# Designing a minibinder for a NusG-like N-terminal domain

The target is a NusG-like N-terminal domain-containing protein from Mesorhizobium.

Target sequence: MNQRAKINCWYVVQSSVSSERKASDELKRAGYDVFCPVWRKEIRHNRTKKWTTREFPLFCRYMFVRLAAPDRCSELDDVDGVDKVLRVQGVPVPVDDDVIVRIRRAVDSGAFDETREHGYRLHAGDKVRIAEGQFLGLEGLIDAVKDSRKAKVLVSIFGRSVPTTIELENLAKVA

Starting binder: MESRKERRRKLEKSYRKYLKTLKEFLKNLGKPPGNPNIRYFKKLLLKSLKKEAKKAYKERLKQ

Co-folded model of the target and the binder:
């Protein structure tokens, strides 16, 4: 390329459909520095009471590869499981290093996880804001989580607490 | 030999395609959008990629 602004930048790699792990593994095997952020979910099996943990890509079909120079991005196109590197008219577009650092720290701290240790979960006593329906925008306190889908919420309306059942997906934790 | 106008048209078309591709793929995140951390980092990544793409586009226009 005729212009070289930065070295050792992160670039966005798109994998083939359902091939994130394969692309990541092949890139690592070839010696590239790869960051494929994941989130974890713990699932308890009712019959055995056994907990298992599953990992999922944070960004479907996306991962990041650090390269010494942008002209090396063409090497990635031939790696099994890789579809392309994101470019504007042949020029690879880097990601700010700070963004990669922040995502990595969030992944490492469990910020996206649904686990017993790091989960973003709603519990009795949590303050929530309602994201849909007739109570849209109002705040309330979770009185009880009824099951995996619903909670009893004490909705604050003009200084009164009104009990109602609201889907967990329509609640956002305030604090 | 490409004219200056034709080269600029191709560059703009490629830039528009990149923005469209970015929107389409980020739309399909693997984690539900209700998690505030997901929303924050999606916006952060999108802002970075749009910024760098615009910078590259403008630099190529100066030729």
């Amino acid at each position: 390329m005729n212009q070289r602004a930065k070295i050792n930048c992160w670039y966005v790699v798109q994998s083939s459909v359902s091939s994130e792990r394969k692309a990541s593994d092949e890139l690592k095997r070839a010696g590239y520095d790869v960051f494929c952020p994941v989130w974890r979910k713990e699932i308890r099996h009712n019959r055995t009471k056994k907990w298992t943990t599953r990992e999922f890509p944070l960004f479907c079909r996306y991962m990041f590869v650090r390269l010494a120079a942008p002209d090396r991005c063409s090497e990635l196109d031939d790696v099994d499981g890789v579809d392309k590197v994101l470019r504007v008219q042949g020029v690879p577009v880097p990601v700010d290093d700070d963004v990669i650092v922040r995502i990595r720290r969030a992944v490492d701290s469990g910020a996206f996880d649904e686990t017993r240790e790091h989960g973003y979960r709603l519990h009795a006593g949590d303050k929530v804001r309602i994201a849909e329906g007739q109570f849209l925008g109002l705040e309330g306190l979770i009185d009880a989580v009824k099951d995996s889908r619903k909670a009893k919420v004490l909705v604050s309306i003009f200084g009164r607490s009104v009990p109602t059942t609201i889907e967990l997906e329509n609640l956002a934790k305030v604090a | 030999m490409e004219s200056r106008k034709e080269r600029r048209r191709k560059l703009e078309k490629s830039y528009r395609k990149y923005l469209k591709t970015l929107k389409e793929f980020l739309k399909n995140l693997g984690k539900p959008p209700g998690n505030p951390n997901i929303r924050y980092f999606k916006k952060l990544l999108l802002k970075s990629l749009k910024k760098e793409a615009k910078k590259a586009y403008k630099e190529r226009l100066k030729q």

Every structure here is a model, so every effect on binding is a prediction, not a measurement.

## The nonpolar face and its rim

Round 1 tries Leu11Tyr + Phe41Leu, and predicted binding is essentially unchanged. Position 11, in the binder's first helix, trades a backbone hydrogen bond to target Gln89 for contact with Val88. In the second helix, Leu41 keeps target Ile103 and Phe112 and picks up Phe59, but loses Arg102 and Ala106. The starting design remains the incumbent, our best so far.

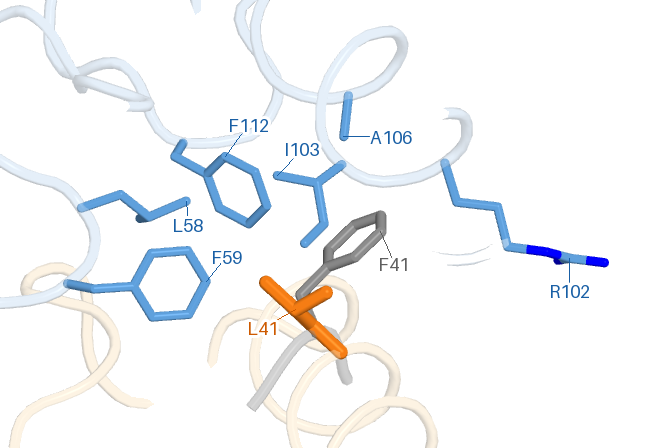
Phe41Leu near target Phe59, Ile103 and Phe112, with the old side chain gray, the new one orange and target residues blue. Only one of the repeated predictions is pictured each time, with dashes for its possible hydrogen bonds; the discussion ignores those that don't recur across predictions.

With Tyr18Phe + Ala53Gly in round 2, computed binding goes up. Phe18 loses contact with target Arg87 but still rests against Leu86, Val88 and Val93, a greasy patch that probably has little use for a hydroxyl. Position 53 only grazes the target either way. We cannot divide the credit, and both mutations carry forward.

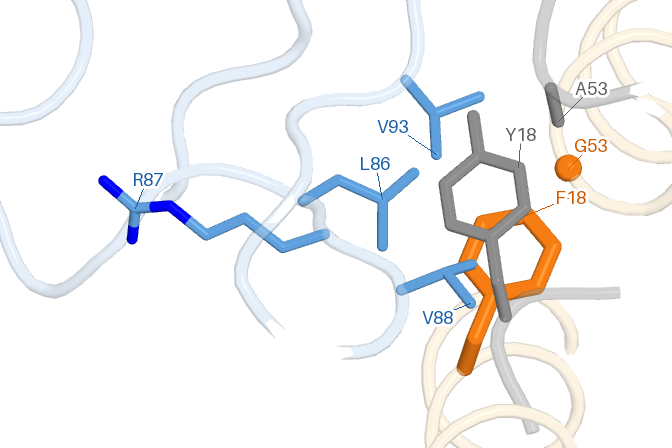
Tyr18Phe + Ala53Gly beside target Leu86, Val88 and Val93.

Round 3, Ser48His + Lys55Glu, is expected to reduce affinity sharply. Binder Ser48 hydrogen-bonds to both the backbone and the side chain of target Asp96. Histidine keeps only backbone bonds, and the binder shifts, perhaps because the ring needs more room. Glu55 removes a like-charge pairing with target Lys6, but we keep neither mutation.

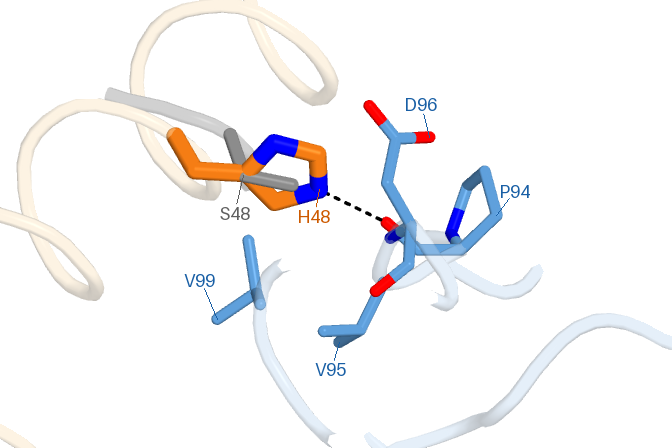
Ser48His beside target Pro94, Val95 and Asp96.

## The loop between the helices

In round 4, Leu29Asn + Pro33Lys is predicted to improve binding. Position 29 gives up its packing against target Phe59, and position 33, in the loop, has no steady contact before or after. Binder residues Ile38 and Leu44 now reach target Phe59 and Arg102, respectively, but the contacts offer no clear explanation. This is the new incumbent.

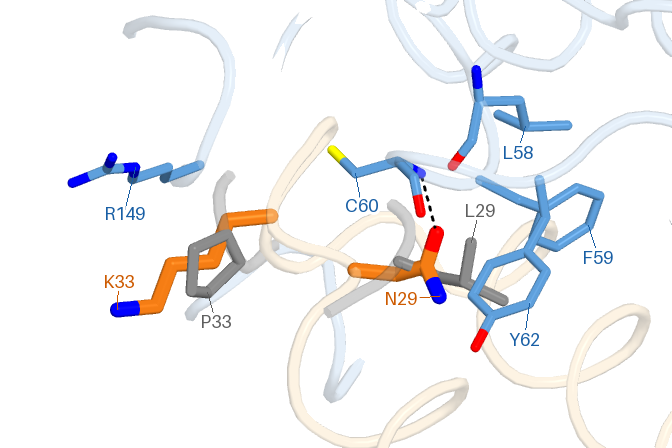
Leu29Asn + Pro33Lys, with target Leu58, Phe59 and Cys60.

Round 5 brings Asn35His + Arg39Gln, and computed binding stays about level. Loop position 35 loses its hydrogen bond to the backbone of target Ala111, while binder Asn37 finds bonds to target Asp126, possibly compensating. Binder Arg39 has little contact to lose. The incumbent stays.

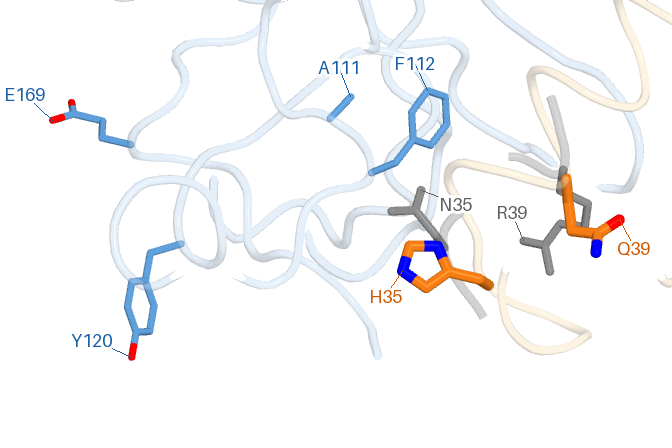
Asn35His + Arg39Gln, with target Ala111, Phe112 and Glu169.

## The second helix and its neighbors

Phe25Tyr + Gly34Pro + Phe41Trp + Glu59Leu, in round 6, is far inferior by the score. The variant has no reliable bound position, so we cannot read its contacts. In the incumbent, Phe25 lies against target Phe59 and Tyr62, and Phe41 against Arg102, Ile103, Ala106 and Phe112. Enlarging these rings or stiffening the loop with proline could be responsible. We discard all four mutations.

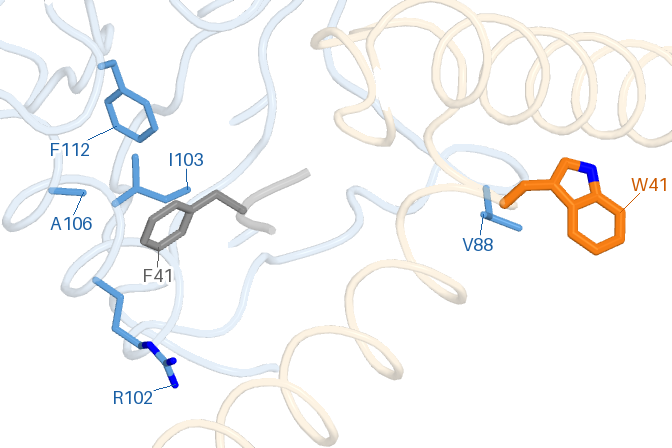
Phe41Trp, with the variant laid onto the earlier design's pose, near target Arg102, Ile103, Ala106 and Phe112.

For round 7, Leu11Ala + Leu22Phe + Lys42Tyr + Leu44Lys, predicted binding is greatly reduced. Ala11 scarcely reaches target Gln89 and Phe22 makes no steady contact, although Tyr42 gains target Phe59. Lys44 loses the leucine's contact with target Val99 and puts a positive charge beside Arg102. Repulsion is a plausible contributor, and the set is dropped.

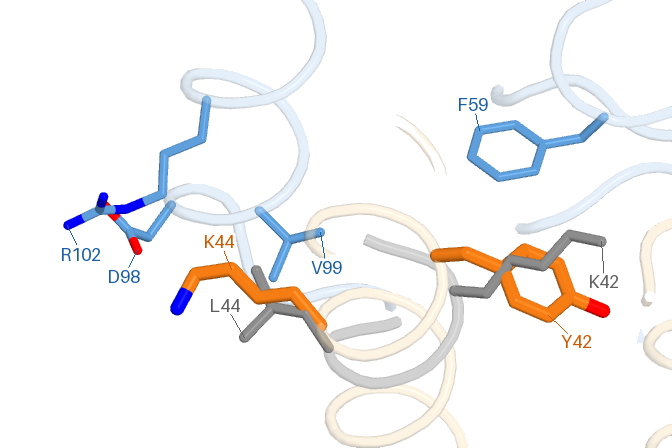
Leu44Lys + Lys42Tyr, with target Phe59, Val99 and Arg102.

Round 8 tests Arg39Gln + Glu52Asn, which leaves predicted binding about the same. Binder Glu52 forms a salt bridge with target Lys6 but sits near the like-charged Asp96. Asparagine gives up both and hydrogen-bonds to Asp96 and the Pro94 backbone, perhaps an even trade. Gln39 again makes no steady contact, and the incumbent holds.

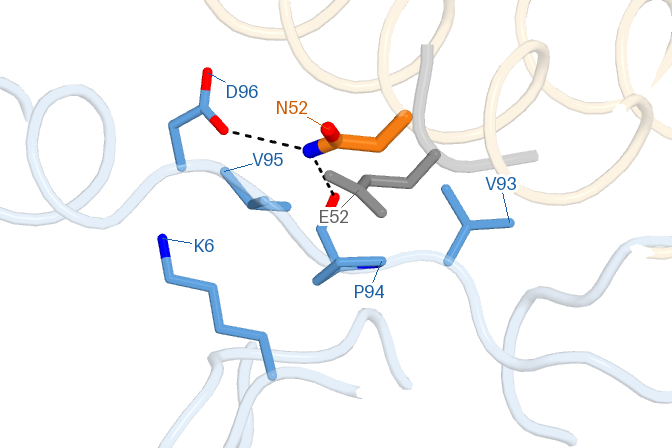
Glu52Asn among target Lys6, Pro94 and Asp96.

In round 9, Asn28Leu + Pro32Arg + Ile38Tyr + Leu44Glu is expected to enhance affinity. Leu28 now packs against target Cys60 and Arg61. Arg32 keeps target Trp39 and adds a salt bridge to Glu114 and a hydrogen bond to the Phe112 backbone. Tyr38 retains target Leu58 and Phe59, and Glu44 forms a salt bridge with Arg102.

Recall that lysine at 44 accompanied a steep drop. Together the rounds suggest that charge matters here, though neither isolates it. All four mutations carry forward, and in this new incumbent binder Glu52 no longer pairs with target Lys6.

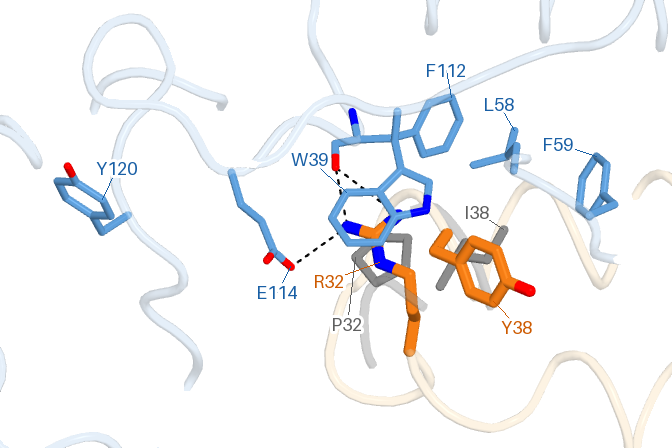
Pro32Arg + Ile38Tyr, with target Trp39, Leu58, Phe59, Phe112 and Glu114.

With Tyr15His + Leu45Thr in round 10, computed binding goes down steeply, and no dependable bound position emerges. In the incumbent, Tyr15 touches target Val88, and Leu45 nestles among Phe59, Phe64 and Val95. A short, polar threonine probably fills that nonpolar site poorly, but the histidine may share the blame. Both are set aside.

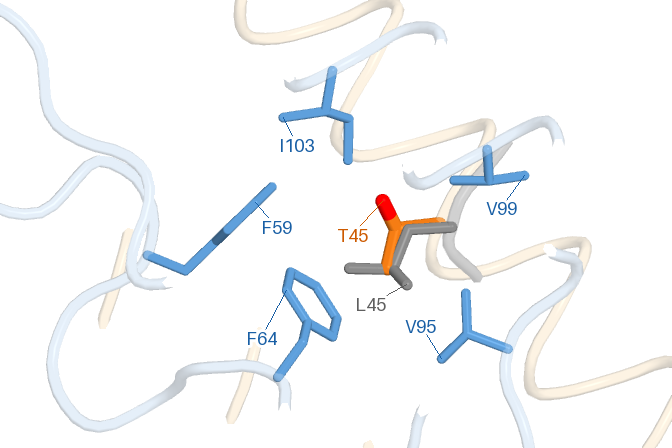
Leu45Thr near target Phe59, Phe64 and Val95.

Round 11, Leu45Tyr + Glu52Ala, is predicted to impair binding severely. Tyr45 keeps the target's two phenylalanines but loses Val95, Ala52 only brushes target Pro94, and binder Ser48 loses its bond to the backbone of target Asp96. With both a smaller and a larger polar replacement appearing in much poorer designs, position 45 seems to favor leucine's shape and nonpolar character. We keep the incumbent.

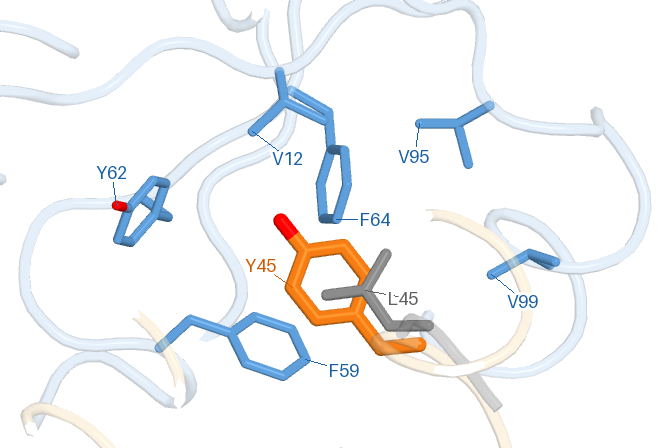
Leu45Tyr near target Phe59, Phe64 and Val95.

## The polar edges

Round 12 pairs Thr21Asp + Glu52Asn, and predicted binding is improved. Asp21, in the first helix, stays against target Leu86 and adds a salt bridge to Lys84. Asn52 again replaces repulsion from target Asp96 with hydrogen bonds. Why does the result differ from round 8? Asp21 may supply the gain, or asparagine may cost less now that there is no bridge to target Lys6 to sacrifice. Both mutations join the incumbent.

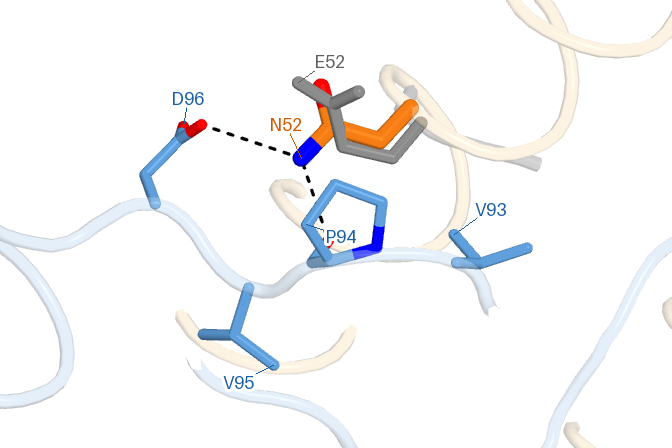
Glu52Asn beside target Pro94 and Asp96.

Ser14Phe + Asn29Tyr + Asn37Gln + Arg60Asn, round 13, is much inferior by the score. In the incumbent, Ser14, Asn29 and Asn37 hydrogen-bond to the target backbone at Gln89, Cys60 and Ala111, respectively. Their larger replacements all lose those bonds, and Asn60 largely lets go of target Gln89. The binder shifts, and its Asp21 loses the salt bridge. Short polar side chains seem suited to these backbone contacts, and the variant is discarded.

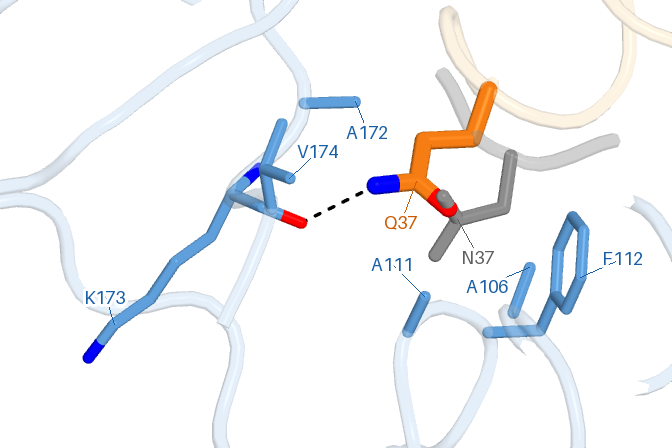
Asn37Gln, with the old binder laid onto the new pose, near target Ala111 and Phe112.

## Along both helices

In round 14, Phe41Leu + Ala56Ile leaves computed binding roughly where it is. Leu41 loses target Ala106, while Ile56 gains Val88, Val91 and Val93. The effects may cancel, though round 1 also suggests that leucine is tolerated at 41. The incumbent is retained.

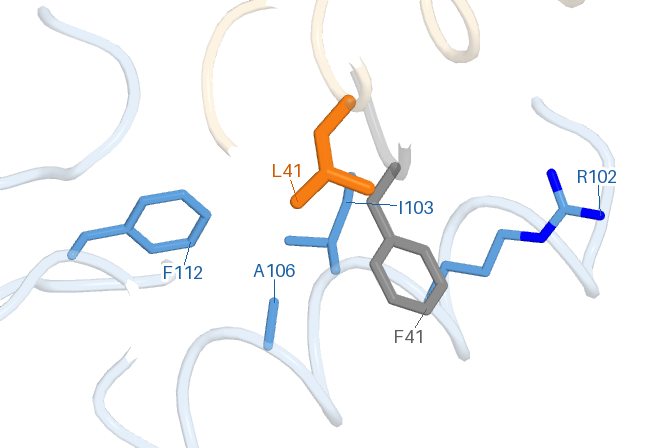
Phe41Leu beside target Arg102, Ile103, Ala106 and Phe112.

Predicted binding is essentially unchanged by round 15, Lys27Glu + Lys31Asn. Neither position, one in the first helix and one in the loop, has a steady target contact before or after, which probably explains the indifference to charge. We adopt neither mutation.

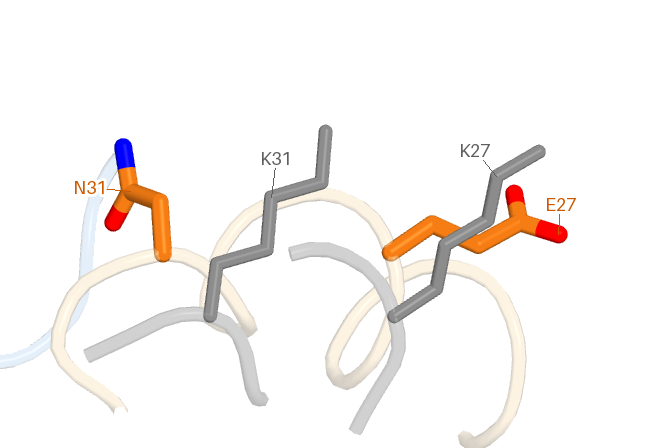
Lys31Asn + Lys27Glu, with no target residue close enough to be drawn.

Round 16, Phe18Met + Phe25Met, is expected to reduce affinity substantially. Met18 keeps target Leu86 and Val88 but loses Val93. Met25 keeps target Tyr62 but loses Phe59, and the binder shifts. Methionine is nonpolar too, so the broad, rigid rings probably matter at one or both positions. The phenylalanines stay.

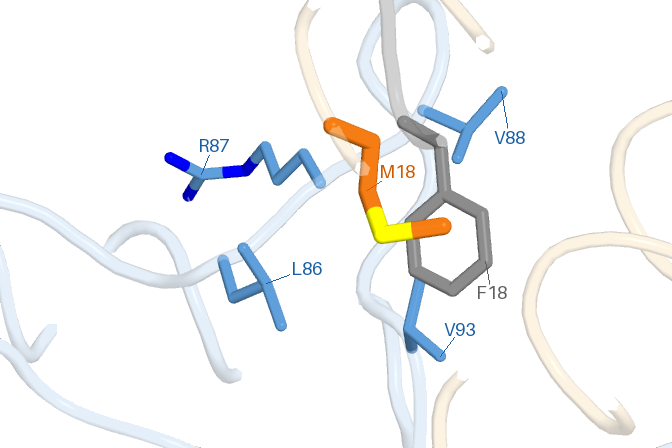
Phe18Met against target Leu86, Val88 and Val93.

With Leu49Ile + Gly53Gln in round 17, computed binding goes down. Ile49 touches target Val12 and Val95 just as leucine does, and Gln53 adds contact with Val88 and Val93. The contacts do not explain the decline, though a polar amide may sit poorly between valines. Neither mutation is kept.

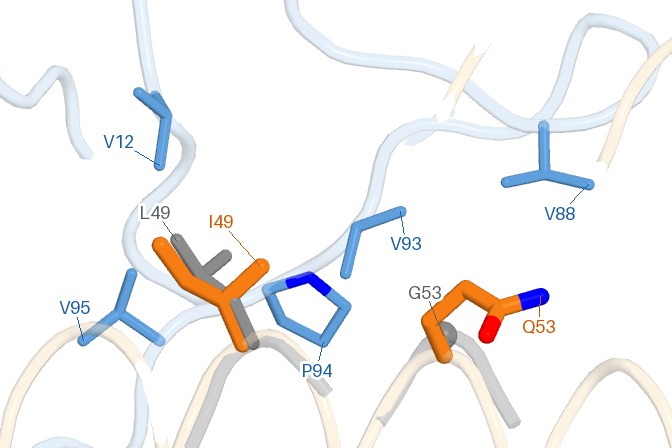
Leu49Ile + Gly53Gln, with target Val12, Val88, Val93 and Val95.

## What this target wants

The best design is the incumbent from round 12, with a confidently modeled interface and predicted binding far above that of the start.

Final binder: MESRKERRRKLEKSYRKFLKDLKEFLKLNGKRKGNPNYRYFKKELLKSLKKNGKKAYKERLKQ

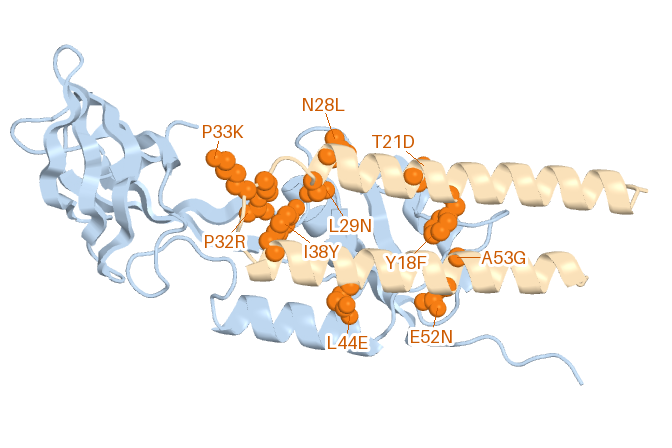
The whole final complex, with the target pale blue, the binder pale orange and side chains that differ from the start as orange spheres.

Because the mutations come in groups, the preferences at single positions are inferences. The predictions favor a nonpolar core: binder Phe18 on target Leu86, Val88 and Val93, Phe25 on Phe59 and Tyr62, and Leu45 among Phe59, Phe64 and Val95. Binder Leu49 covers target Val12 and Val95, while position 41 accepts phenylalanine or leucine against Ile103 and Phe112. Near the loop, binder Leu28, Arg32 and Tyr38 extend the packing.

Around that core, the predictions favor matched charges, with binder Asp21 facing target Lys84 and binder Glu44 facing target Arg102. They also favor short hydrogen-bonding side chains that reach the target backbone: serine at binder positions 14 and 48, and asparagine at 29, 37 and 52.

The models argue against a positive charge beside target Arg102, bulky replacements for those short polar residues, threonine or tyrosine at binder position 45, and exchanging both first-helix phenylalanines for methionine.